# Substitutions in a nanobody designed against a bacterial class I SAM-dependent methyltransferase

Target, a bacterial class I SAM-dependent methyltransferase: MQEVIVDLERAKFFDELSGRWDNNGPSPEADVVLTFLRKLNIDSNKNVLDVGTGTGMLVPHIFSFHPARLIAMDLSACMLGKFREKHSSRFSAKLEILQGDVHSLNLPDATVDIAICNGVYPHFYDKLLALSQLRRVLKKGGILAVNHFAGREFVNSIHGSSSHDLIRRDLLDPAMMVSETIAGCGFHVQEWRDDATEYYLIAEKI

Starting nanobody, numbered sequentially along the chain: EVQLVESGGGLVQAGGSLRLSCVASGIDFNLLVAAWYRQPPGNERDWVATIALDGPNPADSVKGRFTVSRDNAKNTLYLQMNSLEPEDTATYYCWDYFRRIWGQGTLVTVSS

Here is the predicted structure of the unmutated complex.
């Protein structure tokens, strides 16, 4: 392993899960994904970081906005193996794949315009450290997005029913509380939603 | 193609019971992750219960009264609703997590 992986237990869990990840069905309907991504103002001047990319569910949708660059990052080497099988040949010119841990990002300061944490935020074992790393790599005025394409209670019911102790404790807090945490880390929270079927926050680095 | 079809709704008196069904097709049923939601008249949808690979998880508001189960031979998920109260009146929906697909819903009306 060439990069520092701080959260080895979750890395092992997601390595084991990768064999079943796509077998439970494809990503959400395209219009659901695109409606969320439109909020982020992705365009040809933007470098995008996809944190916790998994097998790359967002990747073709992000590229439909023609970003300058997409960095797809995941903790799990096995997830990224399946990611490469699905996407590398189609998007290789502007796509960079990074195995890494959000708690210790191997990316230079102020290199990304938009960081997307889709389906990953509750798995950050140290949210303040993860947010400080995300703030570091974001440019001033850059956008941090946290999203799940599902309601908080549903997400928590899935994690709470896991056979793995660490995943059982990976619960989403109410978005209002998460917005306060994000704001305390040097962001201005522009919008959040926490209802039965949607959970997201969009914030700008100050 | 994935389809979810709910049935079993109807009119019931307070204190009564109903069993709702959600027939799932187009997926490996043993790997299904799904939830029951409900939408009371004039209100937003509320999460009711989830069934996942590790079993069911009902919301606190219905715990002890509602039970989620599955019948793999019939590709069907069930919501057994006991001790129904007028505030349980809603359209009940089955929802597939991985595809974010809803069924059409089945109306439950609980009269006082």
């Amino acid at each position: 392993m060439q990069e520092v992986i701080v959260d080895l237990e979750r890395a092992k869990f997601f390595d084991e899960l990768s064999g079943r990840w796509d077998n439970n069905g494809p990503s959400p309907e395209a219009d659901v994904v695109l409606t969320f991504l439109r909020k982020l103002n992705i365009d040809s001047n933007k470098n995008v970081l996809d944190v916790g990319t998994g097998t790359g569910m967002l990747v073709p949708h992000i590229f439909s906005f023609h970003p300058a660059r997409l960095i797809a990052m995941d903790l799990s080497a096995c997830m990224l193996g399946k990611f490469r099988e699905k996407h590398s040949s189609r998007f290789s010119a502007k796509l960079e794949i990074l195995q890494g841990d959000v708690h210790s990002l191997n990316l230079p300061d102020a290199t990304v315009d938009i960081a997307i944490c889709n389906g990953v935020y509750p798995h950050f074992y140290d949210k303040l450290l993860a947010l400080s790393q995300l703030r570091r790599v974001l440019k001033k005025g850059g956008i941090l997005a946290v999203n799940h394409f599902a309601g908080r209670e549903f997400v928590n019911s899935i994690h709470g029913s896991s056979s793995h102790d660490l995943i059982r404790r990976d619960l989403l807090d109410p978005a209002m509380m998460v917005s306060e945490t994000i704001a305390g880390c040097g962001f201005h929270v522009q919008e959040w939603r926490d209802d039965a079927t949607e959970y997201y926050l969009i914030a700008e680095k100050i | 193609e994935v389809q979810l079809v709910e049935s079993g709704g109807g009119l019931v008196q307070a204190g009564g019971s109903l069993r709702l069904s959600c027939v799932a097709s187009g997926i490996d049923f043993n790997l299904l992750v799904a939830a029951w939601y409900r939408q009371p008249p004039g209100n937003e949808r509320d999460w009711v219960a989830t069934i996942a690979l590790d079993g069911p998880n009902p919301a606190d508001s219905v715990k002890g009264r509602f039970t989620v189960s599955r019948d793999n031979a019939k590709n069907t998920l069930y919501l057994q609703m006991n001790s129904l109260e007028p505030e349980d009146t809603a359209t009940y929906y089955c929802w597939d997590y991985f595809r974010r697909i809803w069924g059409q819903g089945t109306l439950v009306t609980v009269s006082s």

Every structure and binding outcome described here is a computational prediction, not a measurement.

## Round 1: Tyr97Asp and Ile101Leu

Tyr97Asp and Ile101Leu together likely make the nanobody a looser binder than the starting design. Both positions lie in CDR3, where Tyr97 rests against the target's Phe154 and Ile101 only grazes its Glu29. The variant cannot be placed on the target with confidence, so its new contacts are unknown. Putting a small, charged side chain beside a phenylalanine is the more obvious liability, although the two effects cannot be separated. The starting design remains the best design so far.

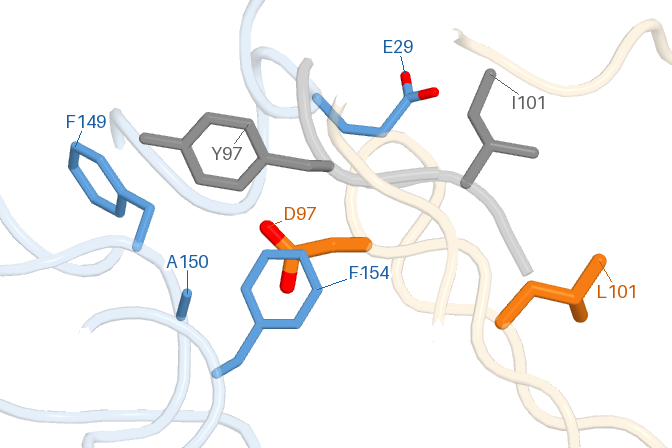
Tyr97Asp and Ile101Leu near target Glu29, Phe149, Ala150 and Phe154, with old side chains in gray, new ones in orange and target residues in blue. Throughout, dashed lines are the polar contacts of just the one model drawn; the text counts only contacts that most of the models share.

## Round 2: Thr50Ala

The Thr50Ala variant has lower predicted affinity than the best design so far. In CDR2, Thr50 meets a target helix at Phe154, Ser157 and Ile158 and forms a hydrogen bond with Ser157. With alanine, no reliable binding arrangement emerges. Threonine offers both a methyl group and a hydroxyl, which plausibly suits this partly nonpolar, partly polar surface, whereas alanine is shorter and cannot make the side-chain hydrogen bond. Thr50 is retained.

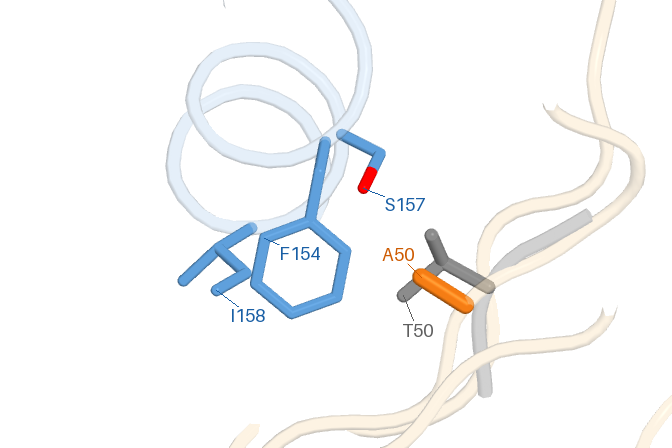
Thr50Ala beside target Phe154, Ser157 and Ile158.

## Round 3: Asp54Tyr and Phe98Tyr

Asp54Tyr in CDR2, combined with Phe98Tyr in CDR3, is predicted to disfavor binding. Asp54 lies against the target's Ser161 and Ser162 and hydrogen-bonds to the backbone of Ser163, while Phe98 contacts the target loop at Asn24 and Gly25. The variant's position on the target is uncertain. A large ring at 54 may fit poorly where a short polar group sat, and the added hydroxyl at 98 may lack a partner. Neither explanation is tested alone, and neither substitution is kept.

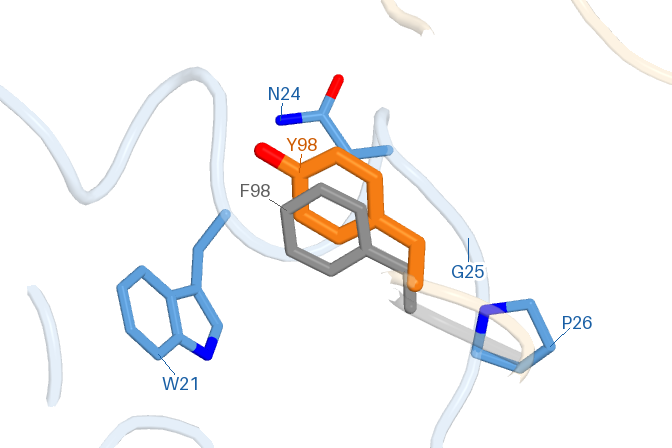
Phe98Tyr near target Trp21, Asn24, Gly25 and Pro26, with the variant laid onto the earlier design's pose.

## Round 4: Ile101Tyr

With Ile101Tyr included, the binder is expected to track the best design so far closely. Like isoleucine, the tyrosine only brushes the target's Glu29. Elsewhere, the binder's Leu31 gains contact with target Asn23 and Asn24, while its Asp54 loses the hydrogen bond to the Ser163 backbone. Position 101 appears to be peripheral, so a larger ring there has little to engage. The substitution is not carried forward.

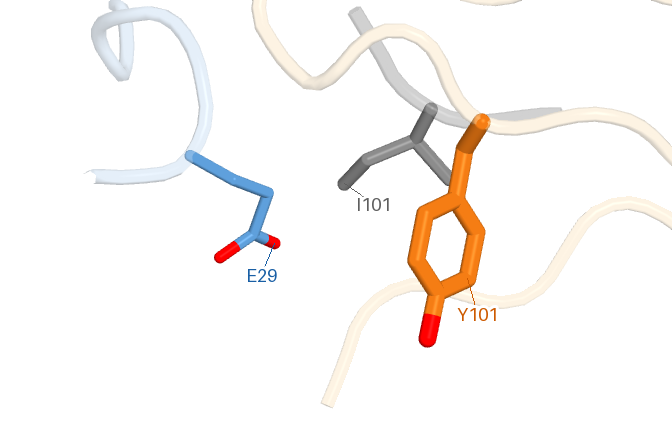
Ile101Tyr beside target Glu29.

## Round 5: Tyr97Pro

Against this target, Tyr97Pro makes for a worse binder in the predictions. It removes the ring that leans on the target's Phe154, and the resulting complex is too uncertain for new contacts to be assigned. Because this substitution is made alone, it shows that the design is sensitive to position 97. Loss of aromatic contact would also fit round 1, though proline may additionally distort the CDR3 backbone. Tyr97 stays.

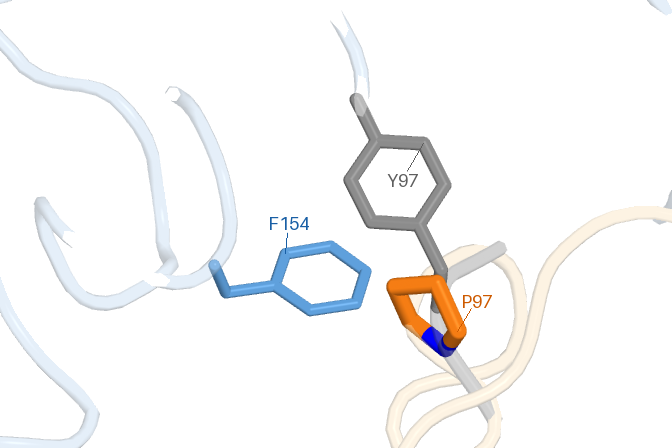
Tyr97Pro beside target Phe154, with the variant laid onto the earlier design's pose.

## Round 6: Tyr97Asn and Arg99Glu

Modeling suggests that, with Tyr97Asn and Arg99Glu, the binder loses affinity for the target. Before the change, these CDR3 residues contact the target's Phe154 and Pro26, respectively; afterward, no dependable complex is obtained. Asparagine is uncharged but still lacks a ring, consistent with a need for aromatic surface at 97. The charge reversal at 99 could also contribute, since the target loop containing Pro26 carries the acidic Glu29. Both substitutions are set aside.

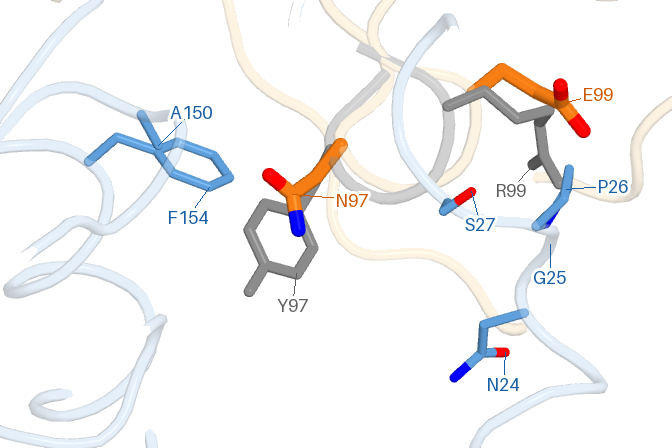
Arg99Glu and Tyr97Asn near target Asn24, Gly25, Pro26, Ser27, Ala150 and Phe154, with the variant laid onto the earlier design's pose.

## Round 7: Ala34Pro and Asp54Pro

Ala34Pro and Asp54Pro likely loosen binding relative to the best design so far. Ala34, in CDR1, makes only marginal contact with the target's Phe154, and Asp54 engages target Ser161 through Ser163. The variant has no well-defined placement. Proline lacks a backbone NH and restricts the chain's shape, so either substitution could disturb the binder locally, and the one at 54 also removes a hydrogen-bonding side chain. Neither is adopted.

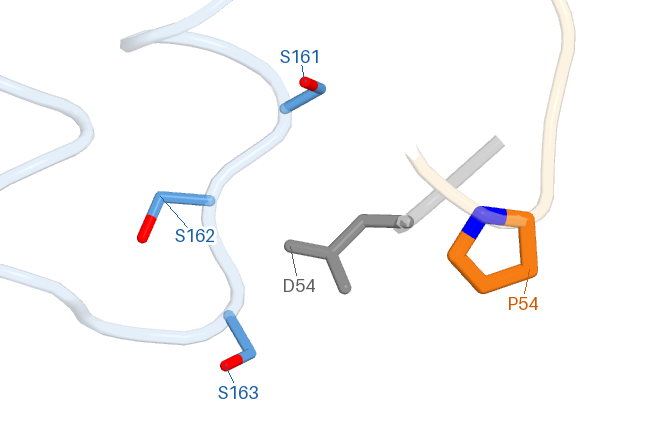
Asp54Pro beside target Ser161, Ser162 and Ser163.

## Round 8: Asn57Asp

Computed affinity is lower for the Asn57Asp variant than for the best design so far. Asn57, in CDR2, sits against Ser157 on the target helix, and with aspartate the binding geometry becomes uncertain. The two side chains are nearly the same size, which points to chemistry as the cause. Aspartate introduces a negative charge and gives up the amide's ability to donate hydrogen bonds, either of which may be costly against this helix. Asn57 is kept.

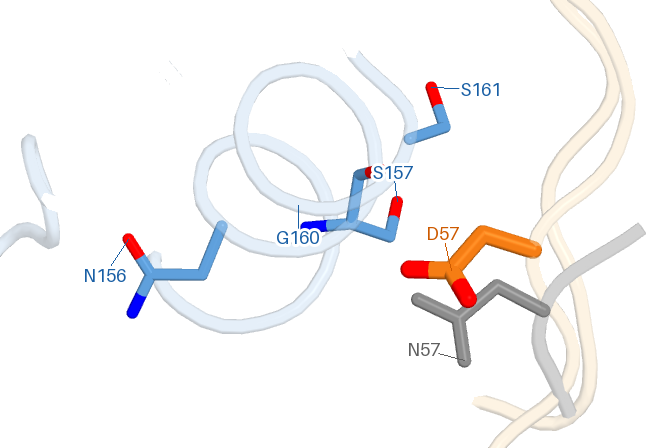
Asn57Asp near target Asn156, Ser157, Gly160 and Ser161.

## Round 9: Leu31Thr and Asp54Ser

Leu31Thr and Asp54Ser, both in the binding loops, are predicted to disfavor binding. Leu31, in CDR1, has no consistent target contact, whereas Asp54 reaches target Ser161, Ser162 and the Ser163 backbone. The variant is not docked with any certainty. Serine is polar but may be too short to stand in for aspartate. Tyrosine, proline and serine at 54 have now all accompanied predicted losses, but always with a second substitution, so the role of Asp54 is unproven. The starting design still stands.

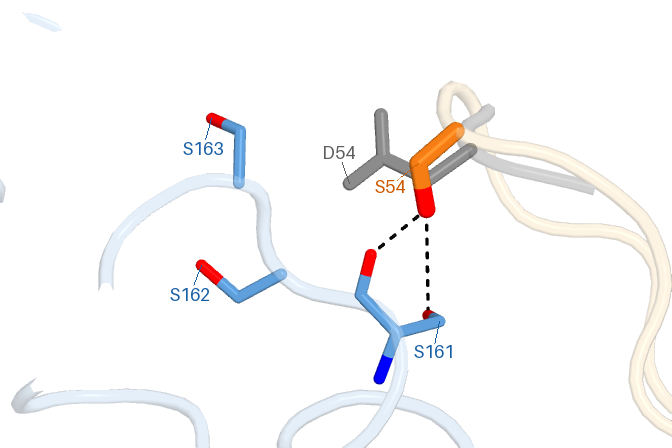
Asp54Ser beside target Ser161, Ser162 and Ser163.

## Round 10: Phe98Pro

With Phe98Pro in place, the binder is expected to outbind the best design so far. Where phenylalanine touched the target's Asn24 and Gly25, proline lies against Pro26, and its backbone forms a hydrogen bond with the backbone of target Glu29. The compact, rigid ring may shape CDR3 so that it can approach this loop main chain to main chain.

The wider interface also shifts. The binder's Leu53 gains contact with Asn24 and its Trp95 with Thr197, while contacts between Val33 and Ile158, Thr50 and Ser157, and Asp54 and Ser161 are reduced or lost. Phe98Pro is carried forward.

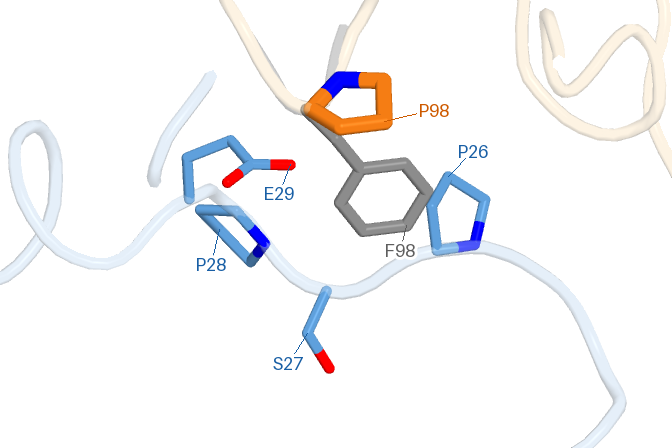
Phe98Pro near target Pro26, Ser27, Pro28 and Glu29, with the old binder laid onto the new pose.

## Round 11: Ala52Thr

Against the target, Ala52Thr makes for a much better predicted binder than the best design so far. In CDR2, alanine scarcely reaches the target's Ile158, whereas threonine sits firmly against it. The branched side chain probably fills space left open beside this hydrophobic helix residue. The binder's Asn57 also exchanges a hydrogen bond to the Ser157 backbone for one to Ser161, and its Tyr97 gains contact with Phe149, so the large benefit may partly reflect better seating of the whole binder. Thr52 joins Pro98 in the design.

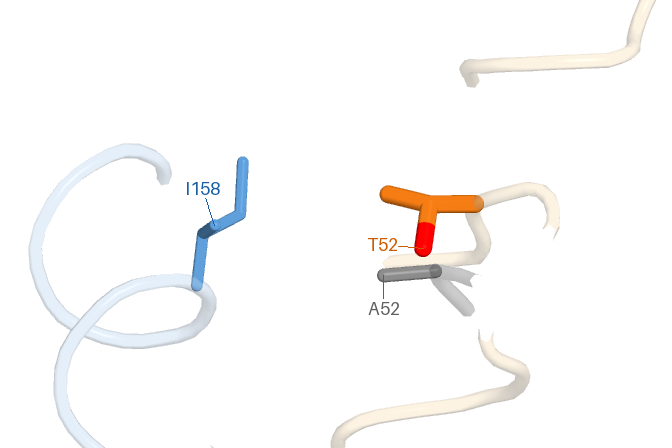
Ala52Thr beside target Ile158.

## Round 12: Phe29Ser and Arg100His

Modeling suggests that, with Phe29Ser and Arg100His, the binder gains affinity over the best design so far. Position 29, in CDR1, has no persistent target contact with either residue. In CDR3, histidine preserves arginine's contacts with target Val32 and Phe149, including the hydrogen bond to the Phe149 backbone, but loses its salt bridge to Glu198. These contacts do not explain the gain. A compact ring may suit the site, or serine may help indirectly through CDR1. Both substitutions are carried forward.

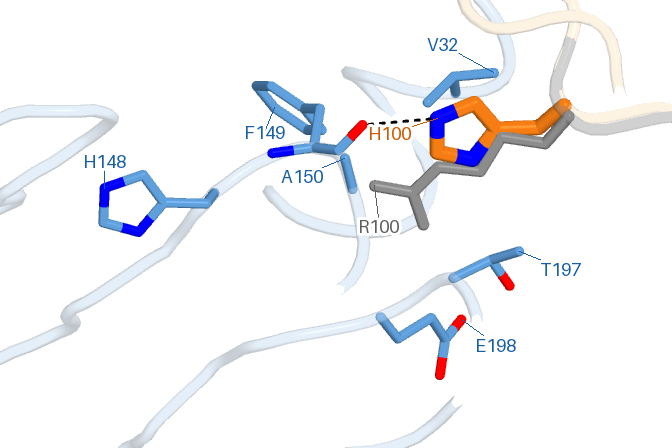
Arg100His among target Val32, His148, Phe149, Ala150, Thr197 and Glu198.

## Round 13: Thr50Val and Leu53His

Thr50Val and Leu53His likely make the nanobody a far looser binder than the best design so far. Valine keeps the contact with target Phe154 and reaches Ile158, but cannot hydrogen-bond to Ser157. Its neighbor in CDR2, Thr52, loses its own contact with Ile158. At 53, leucine lay against target Asn24 and Gly25, whereas histidine merely skims Arg20.

Valine has nearly the shape of threonine, so this result and round 2 both suggest that the hydroxyl at 50 matters. The share due to His53 is unknown, and both substitutions are dropped.

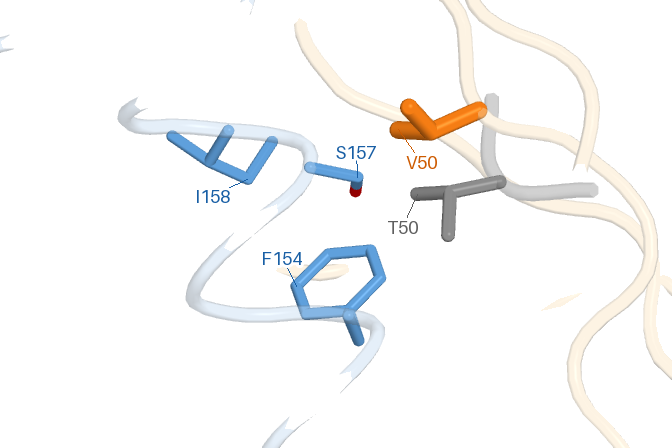
Thr50Val beside target Phe154, Ser157 and Ile158.

## Round 14: Leu53His and Tyr97Gln

The variant carrying Leu53His and Tyr97Gln has lower predicted affinity than the best design so far. His53 contacts target Asn24 but, unlike leucine, not Gly25. Tyr97 by now spans target Pro28, Phe149, Ala150 and Phe154; glutamine keeps the Phe154 contact and hydrogen-bonds to the Phe149 backbone, but covers less of the patch. The binder's Val33 also loses contact with Pro26. A new hydrogen bond may be a poor exchange for a broad aromatic surface, in line with the other replacements at 97, although His53 could contribute. Neither substitution is retained.

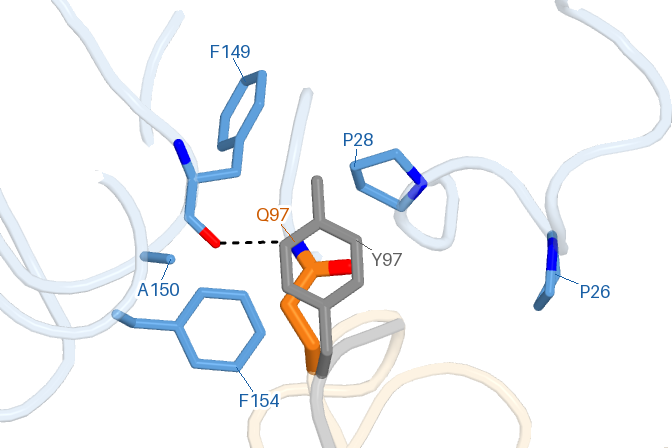
Tyr97Gln near target Pro26, Pro28, Phe149, Ala150 and Phe154.

## Round 15: Asp28Thr and His100Arg

Asp28Thr in CDR1, together with His100Arg in CDR3, is predicted to disfavor binding relative to the best design so far. Neither residue at 28 makes regular contact with the target. The restored arginine touches target Val32 and Phe149 but lacks histidine's hydrogen bond to the Phe149 backbone. This agrees with round 12 in pointing toward histidine. However, arginine did form that bond earlier, and both comparisons include a CDR1 substitution, so the preference is tentative. Asp28 and His100 are kept.

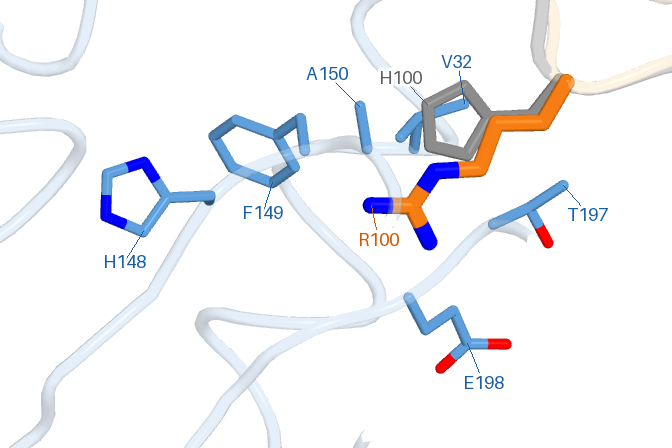
His100Arg among target Val32, His148, Phe149, Ala150, Thr197 and Glu198.

## Final design and what the predictions favor

The best design overall is that of round 12, carrying Phe29Ser, Ala52Thr, Phe98Pro and Arg100His. It is predicted to bind far better than the starting nanobody, and its interface is modeled with confidence.

Final sequence: EVQLVESGGGLVQAGGSLRLSCVASGIDSNLLVAAWYRQPPGNERDWVATITLDGPNPADSVKGRFTVSRDNAKNTLYLQMNSLEPEDTATYYCWDYPRHIWGQGTLVTVSS

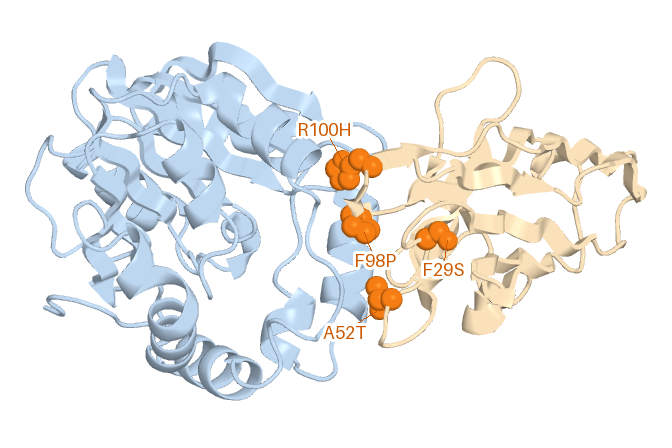
The whole final complex, with the target in pale blue, the binder in pale orange and the side chains that differ from the start as orange spheres.

The predictions favor a binder that covers the target's Phe154 and its nonpolar surroundings. The binder's Tyr97 and Trp95 provide aromatic surface there, with Ala35 and Thr50 alongside. Along the same target helix, the favored residues are small and partly polar: Thr50 with its hydroxyl toward Ser157, Thr52 against Ile158, and the neutral amide of Asn57 bonded to Ser161. Framework residues extend the interface in the model, with Trp47 at target Glu153 and Ser157, Tyr37 at Ala196 and Trp102 at Thr197, although none was varied.

At the target loop from Asn24 to Glu29, the predictions favor proline at binder position 98, which meets Pro26 and bonds to the Glu29 backbone. The binder's Leu32, Val33 and Leu53 supply nonpolar contact with this loop, and Arg99 forms a salt bridge with Glu29. His100, against target Val32 and Phe149, is tentatively preferred to arginine, while position 101 tolerates tyrosine without benefit.

The predictions argue against removing the ring at 97, losing the hydroxyl at 50 or placing aspartate at 57. Histidine at 53, glutamate at 99 and replacements of Asp54 also warrant caution, though each was seen only alongside another substitution.